Interviewer: What is the target, and where does the binder sit?

Designer: It is a bacterial HEPN domain-containing protein. The site spans a helical surface rich in acidic residues and a neighbouring, largely hydrophobic loop.

Interviewer: The target sequence is: MKNETTQWLAHATENLASATLLLKHKLFNSCLQNVQQCIEKSLKAAMIEHSLKLLKTHSIAELKQLLANKQIVTTLSDDECDFIDSIYLPSRYPLGNVLPHFVPDEEICINALSLAERTINEIKSQL

The starting 65-residue minibinder is: MIEEVRRVIRNIQETREAMRNGAPVKSYMLKDKDGNDVIDAADMEESDLRMFERLARKRLRELLQ

Structure prediction before any mutation:
């Protein structure tokens, strides 16, 4: 495993640990932001390990597709990718009139944490 | 809601097209849930507009079911 790949995975692991702690303290928005960062960094780590050029994007759906085009597959569904992307956009831009609207809660965070754990573990097992 | 989503998608497509072609980018104010202007699409990164368009199209499909 490349040194740069290890560094991306270390940061992703720290994001997962942060999300877990934030959920325990009921800081749901921050939990979700760390989940998105964990997944994004895990997918970018896979791109680095396979010598793919890092695209300037924060979209989980786009990263998944770029990896799939090179036969690097994860179990994230398209709906799961869209869910994580719907966390990212409102965290950067307070847009809400046309996109899916949800109020973060504990159940959403538990499910999101499960996605992050699944994704980083899958990536680690393939690298 | 359907017409608002369609209008937003159309304007985002125009903004993205201008960015990709190097043409002058017209201002288009995006709104929060209460209808307040919050950001000009012209000030967003094209990759974020691309993500927004994709999610808005998903929303439109759900509304049309």

How should we read the results of swapping its residues?

Designer: Every structure and outcome here is a computed prediction, not a laboratory measurement.

Interviewer: The first design swaps glutamine 13 to valine and isoleucine 39 to glutamine. Does it gain or lose affinity?

Designer: It gains predicted affinity, and both swaps stay. Gln39 keeps isoleucine's contact with target Tyr93 and adds Leu95, while position 13 has no steady contact either way. Neither swap can be credited alone.

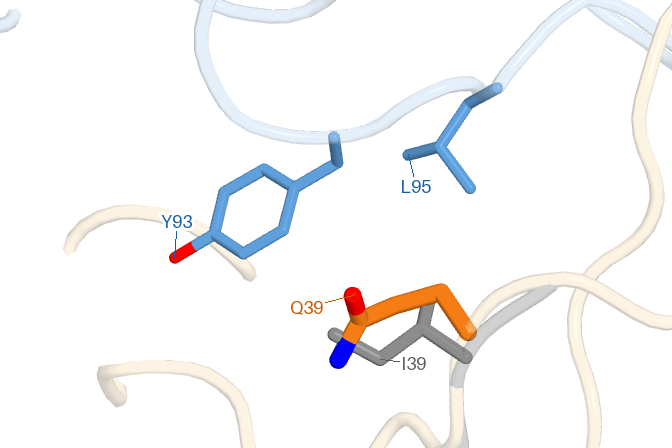
Isoleucine 39 to glutamine beside target Tyr93 and Leu95, with the old side chain gray, the new orange and target residues blue. These views use one predicted model apiece and draw its polar contacts as dashes; the text follows the consensus of the predictions, so the two can differ.

Interviewer: Is phenylalanine 52 to valine stronger, weaker or unchanged?

Designer: About unchanged in the prediction, so Phe52 stays. From the binder's second helix, valine still meets target Leu89 and Leu95 but gives up Val98 and Leu99. A smaller hydrophobic group apparently suffices, perhaps helped by new contacts elsewhere.

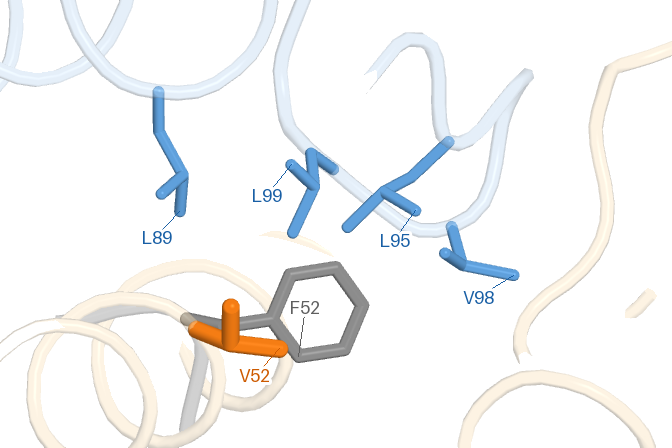
Phenylalanine 52 to valine, with target Leu89, Leu95, Val98 and Leu99.

Interviewer: Take glutamate 45 to tryptophan, phenylalanine 52 to tryptophan, leucine 55 to valine and arginine 59 to isoleucine. Is that neutral?

Designer: No, it is predicted to be very detrimental, and the binder cannot be placed reliably. Glu45 had paired with target Lys56, and the others had all touched the hydrophobic loop. Crowding by tryptophan is only one possible cause.

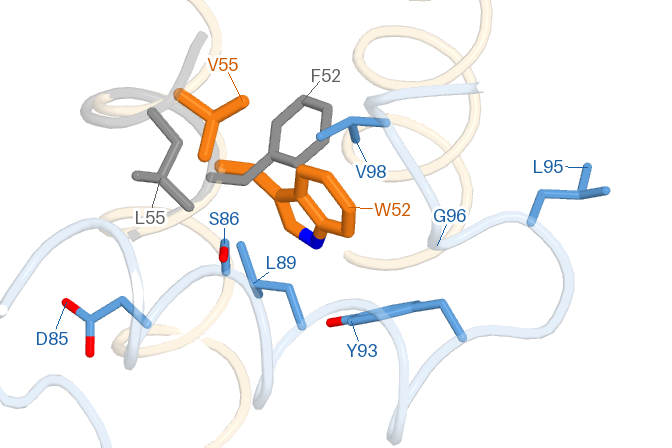
Phenylalanine 52 to tryptophan and leucine 55 to valine, near target Asp85, Leu89 and Leu95.

Interviewer: Might methionine 51 to isoleucine bind more poorly?

Designer: No, it is expected to bind better, and it is kept. This second-helix position lets go of target His58 but still rests against Ser59, Asp85, Tyr88 and Leu89. The branched, less flexible isoleucine may fill that space while sacrificing less freedom on binding.

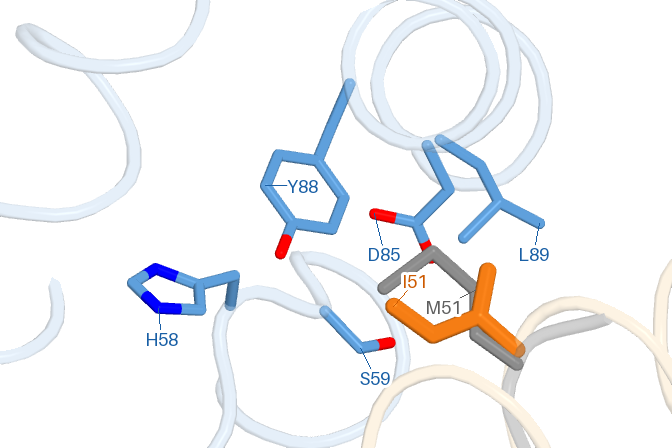
Methionine 51 to isoleucine, among target His58, Ser59, Asp85, Tyr88 and Leu89.

Interviewer: Would glutamate 4 to aspartate, leucine 30 to tyrosine, leucine 55 to glutamate and lysine 58 to arginine alter binding?

Designer: Yes, modelled binding is far weaker. Leu55 had nestled against target Asp82, Ser86 and Leu99, whereas glutamate only grazes the surface. Arg58 loses lysine's salt bridges to target Asp79 and Asp82. Adding negative charge beside this acidic patch plausibly contributes.

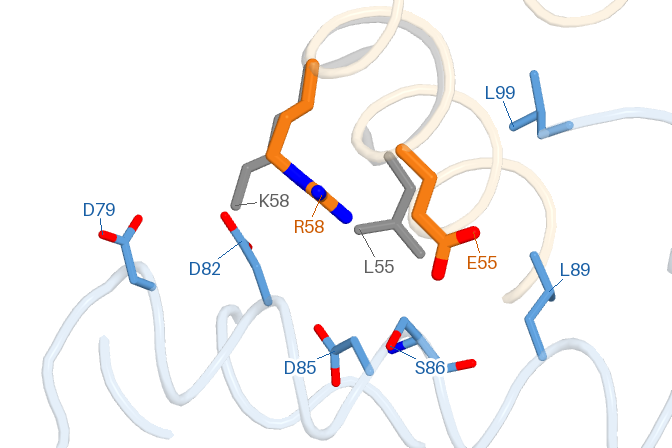
Leucine 55 to glutamate and lysine 58 to arginine, near target Asp79, Asp82 and Asp85.

Interviewer: Does phenylalanine 52 to tyrosine gain or lose affinity against the best design so far?

Designer: It loses predicted affinity. The ring keeps target Leu89, Leu95 and Leu99 and even adds Val98, so its contacts don't explain the drop. Since valine is tolerated, I suspect the hydroxyl is unwelcome among these nonpolar neighbours.

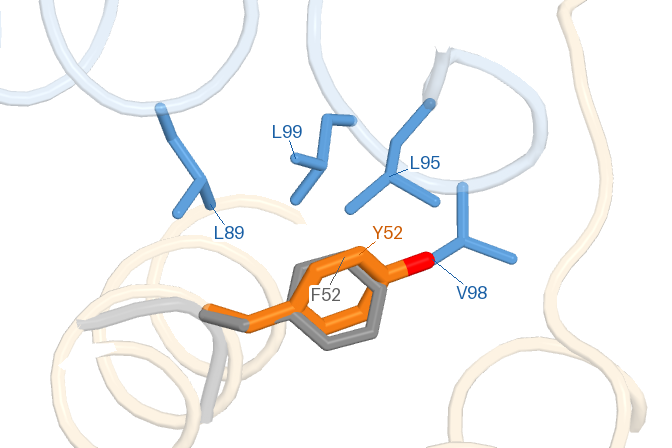
Phenylalanine 52 to tyrosine, with target Leu89, Leu95, Val98 and Leu99.

Interviewer: How would you sort lysine 31 to glutamine, alanine 41 to leucine, alanine 56 to leucine and arginine 59 to asparagine: stronger, weaker or unchanged?

Designer: Stronger, by prediction, and all four carry forward. On the second helix, Leu56 settles against target Val98 and Leu99, which alanine only brushed, and Asn59 preserves a hydrogen bond to Val98's backbone. Gln31 loses a backbone bond to target Asn97, and Leu41 makes no lasting contact. Leu56's added coverage is a plausible cause, though it isn't isolated.

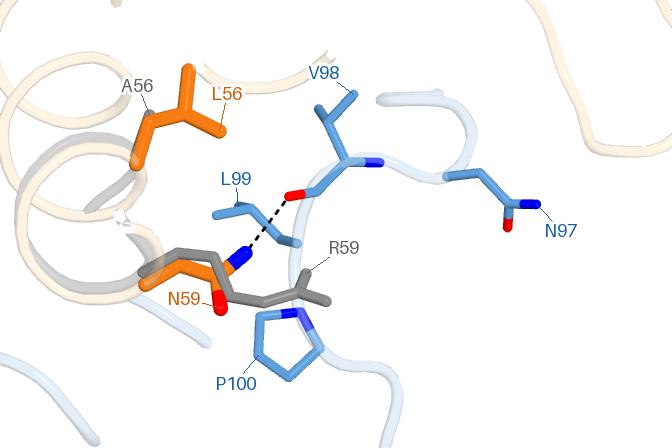
Arginine 59 to asparagine and alanine 56 to leucine, beside target Val98, Leu99 and Pro100.

Interviewer: Is it neutral to swap aspartate 48 to alanine, isoleucine 51 to valine, leucine 55 to isoleucine and leucine 56 to phenylalanine?

Designer: No, computed binding falls sharply. Ala48 cannot make aspartate's hydrogen bonds to target Tyr88 and Tyr93 or its salt bridge to Arg92. Val51 also loses target Tyr88, and Ile55 retains only Ser86, so several losses along the second helix may add up.

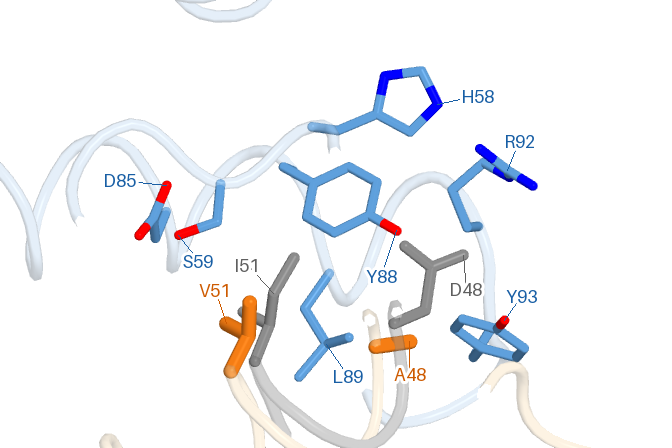
Isoleucine 51 to valine and aspartate 48 to alanine, near target Tyr88, Arg92 and Tyr93.

Interviewer: Might aspartate 48 to glycine, alone, bind more poorly?

Designer: Yes, much poorer binding is expected. The bonds to target Tyr88, Tyr93 and Arg92 vanish, leaving glancing contact with Leu89 and Tyr93. This isolates Asp48 as important, probably through that polar network, although glycine may also loosen the helix.

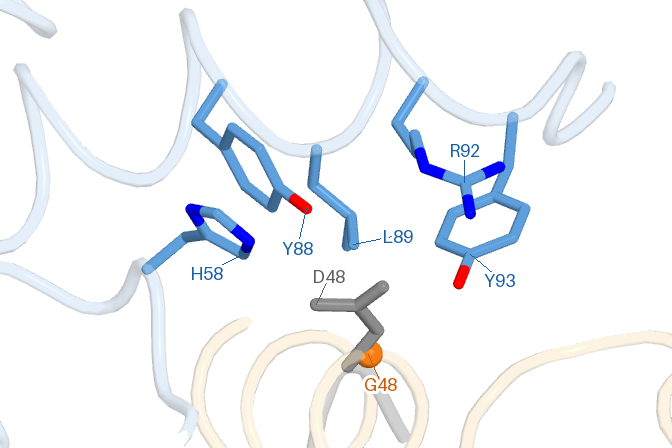
Aspartate 48 to glycine, with target Tyr88, Leu89, Arg92 and Tyr93.

Interviewer: Would a design with valine 13 to glutamate, glutamine 31 to lysine, phenylalanine 52 to histidine and asparagine 59 to arginine bind differently?

Designer: Yes, more weakly in the prediction. Lys31 regains its backbone bond to target Asn97, but His52 loses target Leu95 and Val98. Contacts at the other two positions are unchanged. That fits a preference for nonpolar side chains at 52, without proving it.

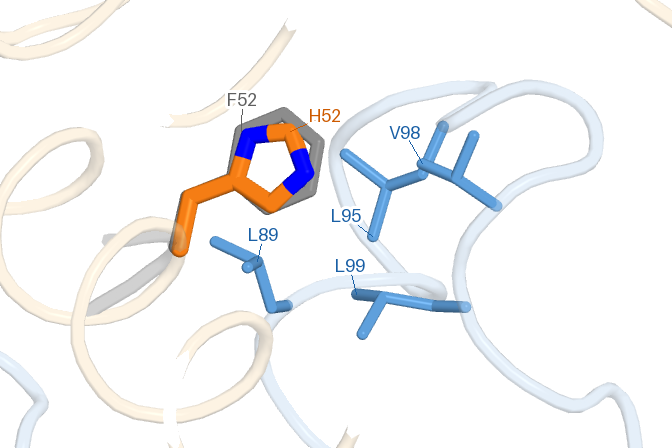
Phenylalanine 52 to histidine, with target Leu89, Leu95, Val98 and Leu99.

Interviewer: Does affinity rise or fall with methionine 44 to histidine?

Designer: Predicted affinity falls. Either residue in this binder loop lies against target Tyr93, but with histidine, binder Gln39 loses that tyrosine and binder Asp48 loses target Leu89. Flexible, nonpolar methionine may accommodate its neighbours better.

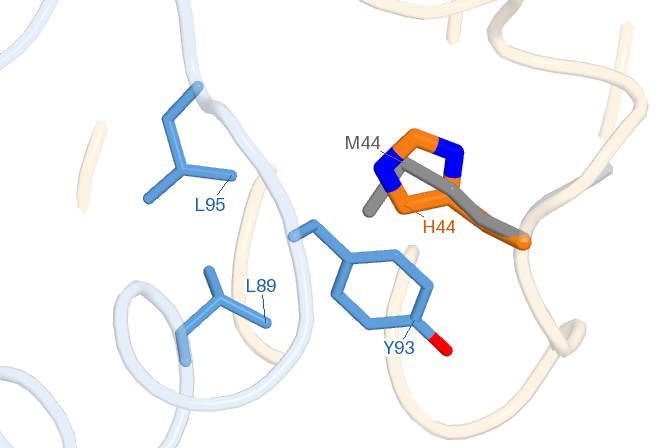
Methionine 44 to histidine, near target Leu89, Tyr93 and Leu95.

Interviewer: Where does aspartate 32 to phenylalanine with leucine 56 to lysine belong: stronger, weaker or unchanged?

Designer: Far weaker, as modelled, with no trustworthy bound arrangement. Asp32, in a binder loop, had hardly reached target Gly96, while Leu56 had covered target Val98 and Leu99. A charge against that hydrophobic pair seems costly, but the loop swap could matter too.

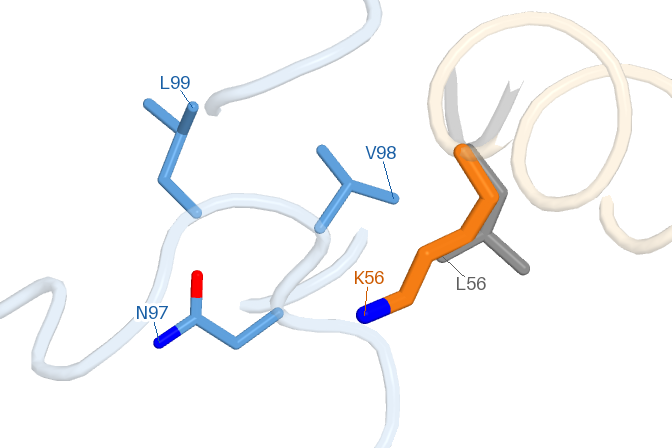
Leucine 56 to lysine, beside target Asn97, Val98 and Leu99.

Interviewer: Are lysine 33 to arginine, glutamate 45 to aspartate, aspartate 48 to glutamate and arginine 54 to tyrosine neutral together?

Designer: No, they are predicted to do great harm, and the complex is too uncertain to read new contacts. Tyrosine cannot replace Arg54's salt bridges to target Asp82 and Asp85, and glutamate may be too long for Asp48's network. Both explanations are inferences.

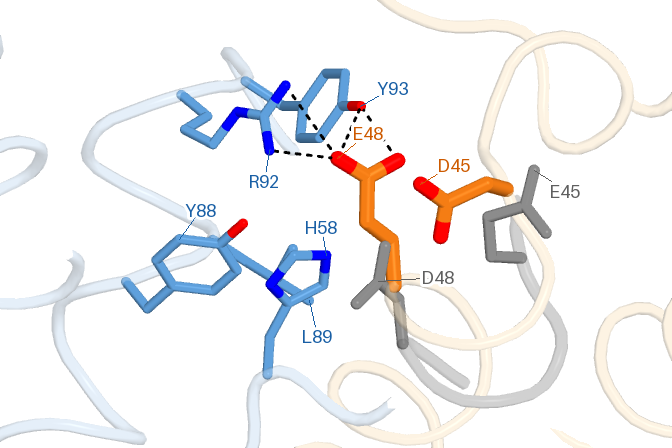
Aspartate 48 to glutamate and glutamate 45 to aspartate, near target Tyr88, Arg92 and Tyr93.

Interviewer: Might arginine 54 to isoleucine with leucine 55 to phenylalanine weaken binding?

Designer: Yes, a large loss is expected. Ile54 gives up the salt bridges to target Asp82 and Asp85, and Phe55 meets target Asp85 and Ser86 but misses Leu99. Binder Arg50 and Lys58 also lose their bridges to Glu62 and Asp79 respectively, suggesting disrupted charge pairing along the helix.

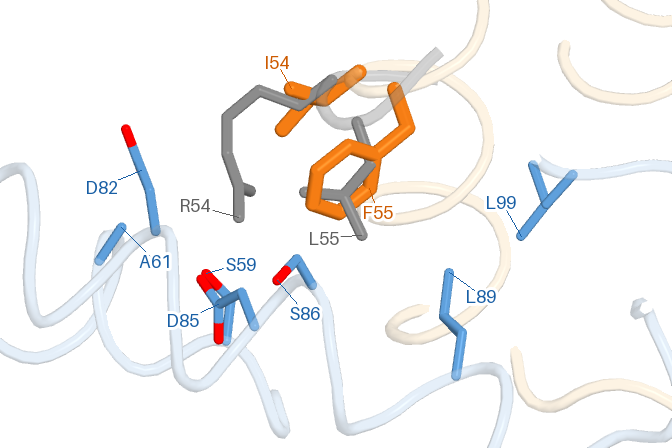
Leucine 55 to phenylalanine and arginine 54 to isoleucine, with target Asp82, Asp85, Ser86 and Leu99.

Interviewer: Would methionine 44 to isoleucine with leucine 56 to tyrosine make any difference?

Designer: Yes, computed binding weakens. Ile44 still meets target Tyr93, while Tyr56 trades packing against target Val98 for a hydrogen bond to its backbone. That may be a poor exchange, though either swap could be responsible.

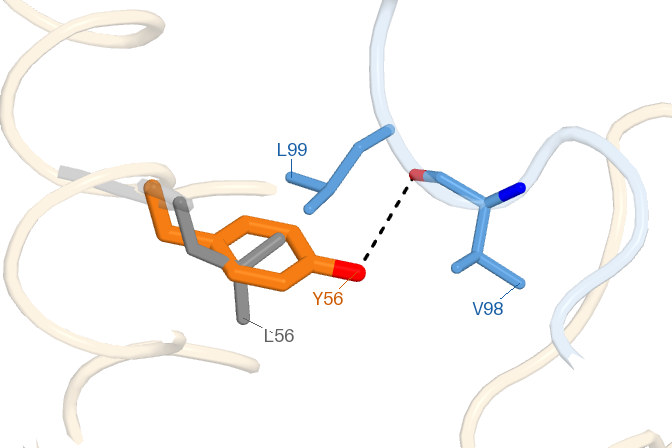
Leucine 56 to tyrosine, beside target Val98 and Leu99.

Interviewer: Does aspartate 43 to glutamate with aspartate 48 to histidine gain or lose affinity?

Designer: It loses predicted affinity. His48 keeps the hydrogen bonds to target Tyr88 and Tyr93 but lacks the salt bridge to Arg92. Binder loop position 43 loses only a faint contact. The drop is milder than with glycine, suggesting that both hydrogen bonding and charge count.

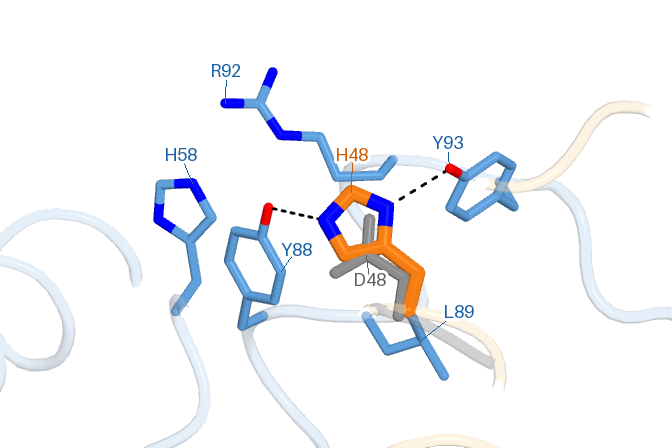
Aspartate 48 to histidine, with target Tyr88, Arg92 and Tyr93.

Interviewer: Sort glutamate 4 to valine, glutamine 31 to glutamate, glutamine 39 to histidine and asparagine 59 to histidine: stronger, weaker or unchanged?

Designer: Essentially unchanged in the prediction, so the best design so far stands. His39 keeps target Tyr93 and Pro94. His59 loses the bond to target Val98 but lies against Leu99 and Pro100. Val4 only skims target Val98, while Glu31 gains a backbone bond to target Asn97. These shifts may cancel out.

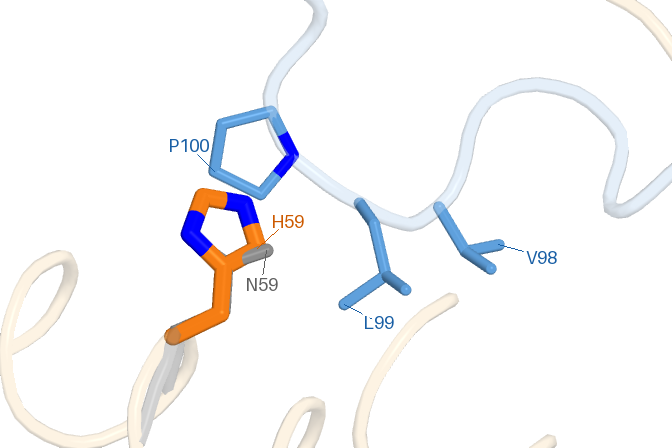
Asparagine 59 to histidine, beside target Val98, Leu99 and Pro100.

Interviewer: Which design is best overall?

Designer: The one carrying Val13, Gln31, Gln39, Leu41, Ile51, Leu56 and Asn59. It is predicted to bind far better than the start, with a confidently modelled interface. Its sequence is: MIEEVRRVIRNIVETREAMRNGAPVKSYMLQDKDGNDVQDLADMEESDLRIFERLLRKNLRELLQ

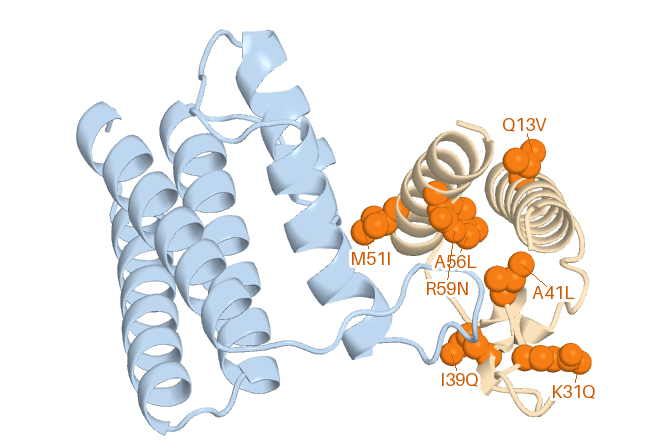
The whole final complex, with the target pale blue, the binder pale orange and side chains that differ from the start as orange spheres.

Interviewer: So what does this target want from a binder?

Designer: The predictions favor an interface carried by the second helix. Asp48 supplies a short acidic side chain for target Tyr88, Arg92 and Tyr93. Arg50, Arg54 and Lys58 offer positive charges to the target's acidic patch, though none is tested alone.

Alongside them, the predictions favor nonpolar side chains: isoleucine at 51, phenylalanine or valine at 52, and methionine at loop position 44. Leucines at 55 and 56 also look suitable, on evidence from combined swaps. Binder positions 4, 31, 39 and 59 appear more forgiving.

They argue most directly against stripping away Asp48's side chain or putting polar rings at 44 and 52. More tentatively, avoid removing Arg54 or placing charges or bulky aromatics at 55 and 56.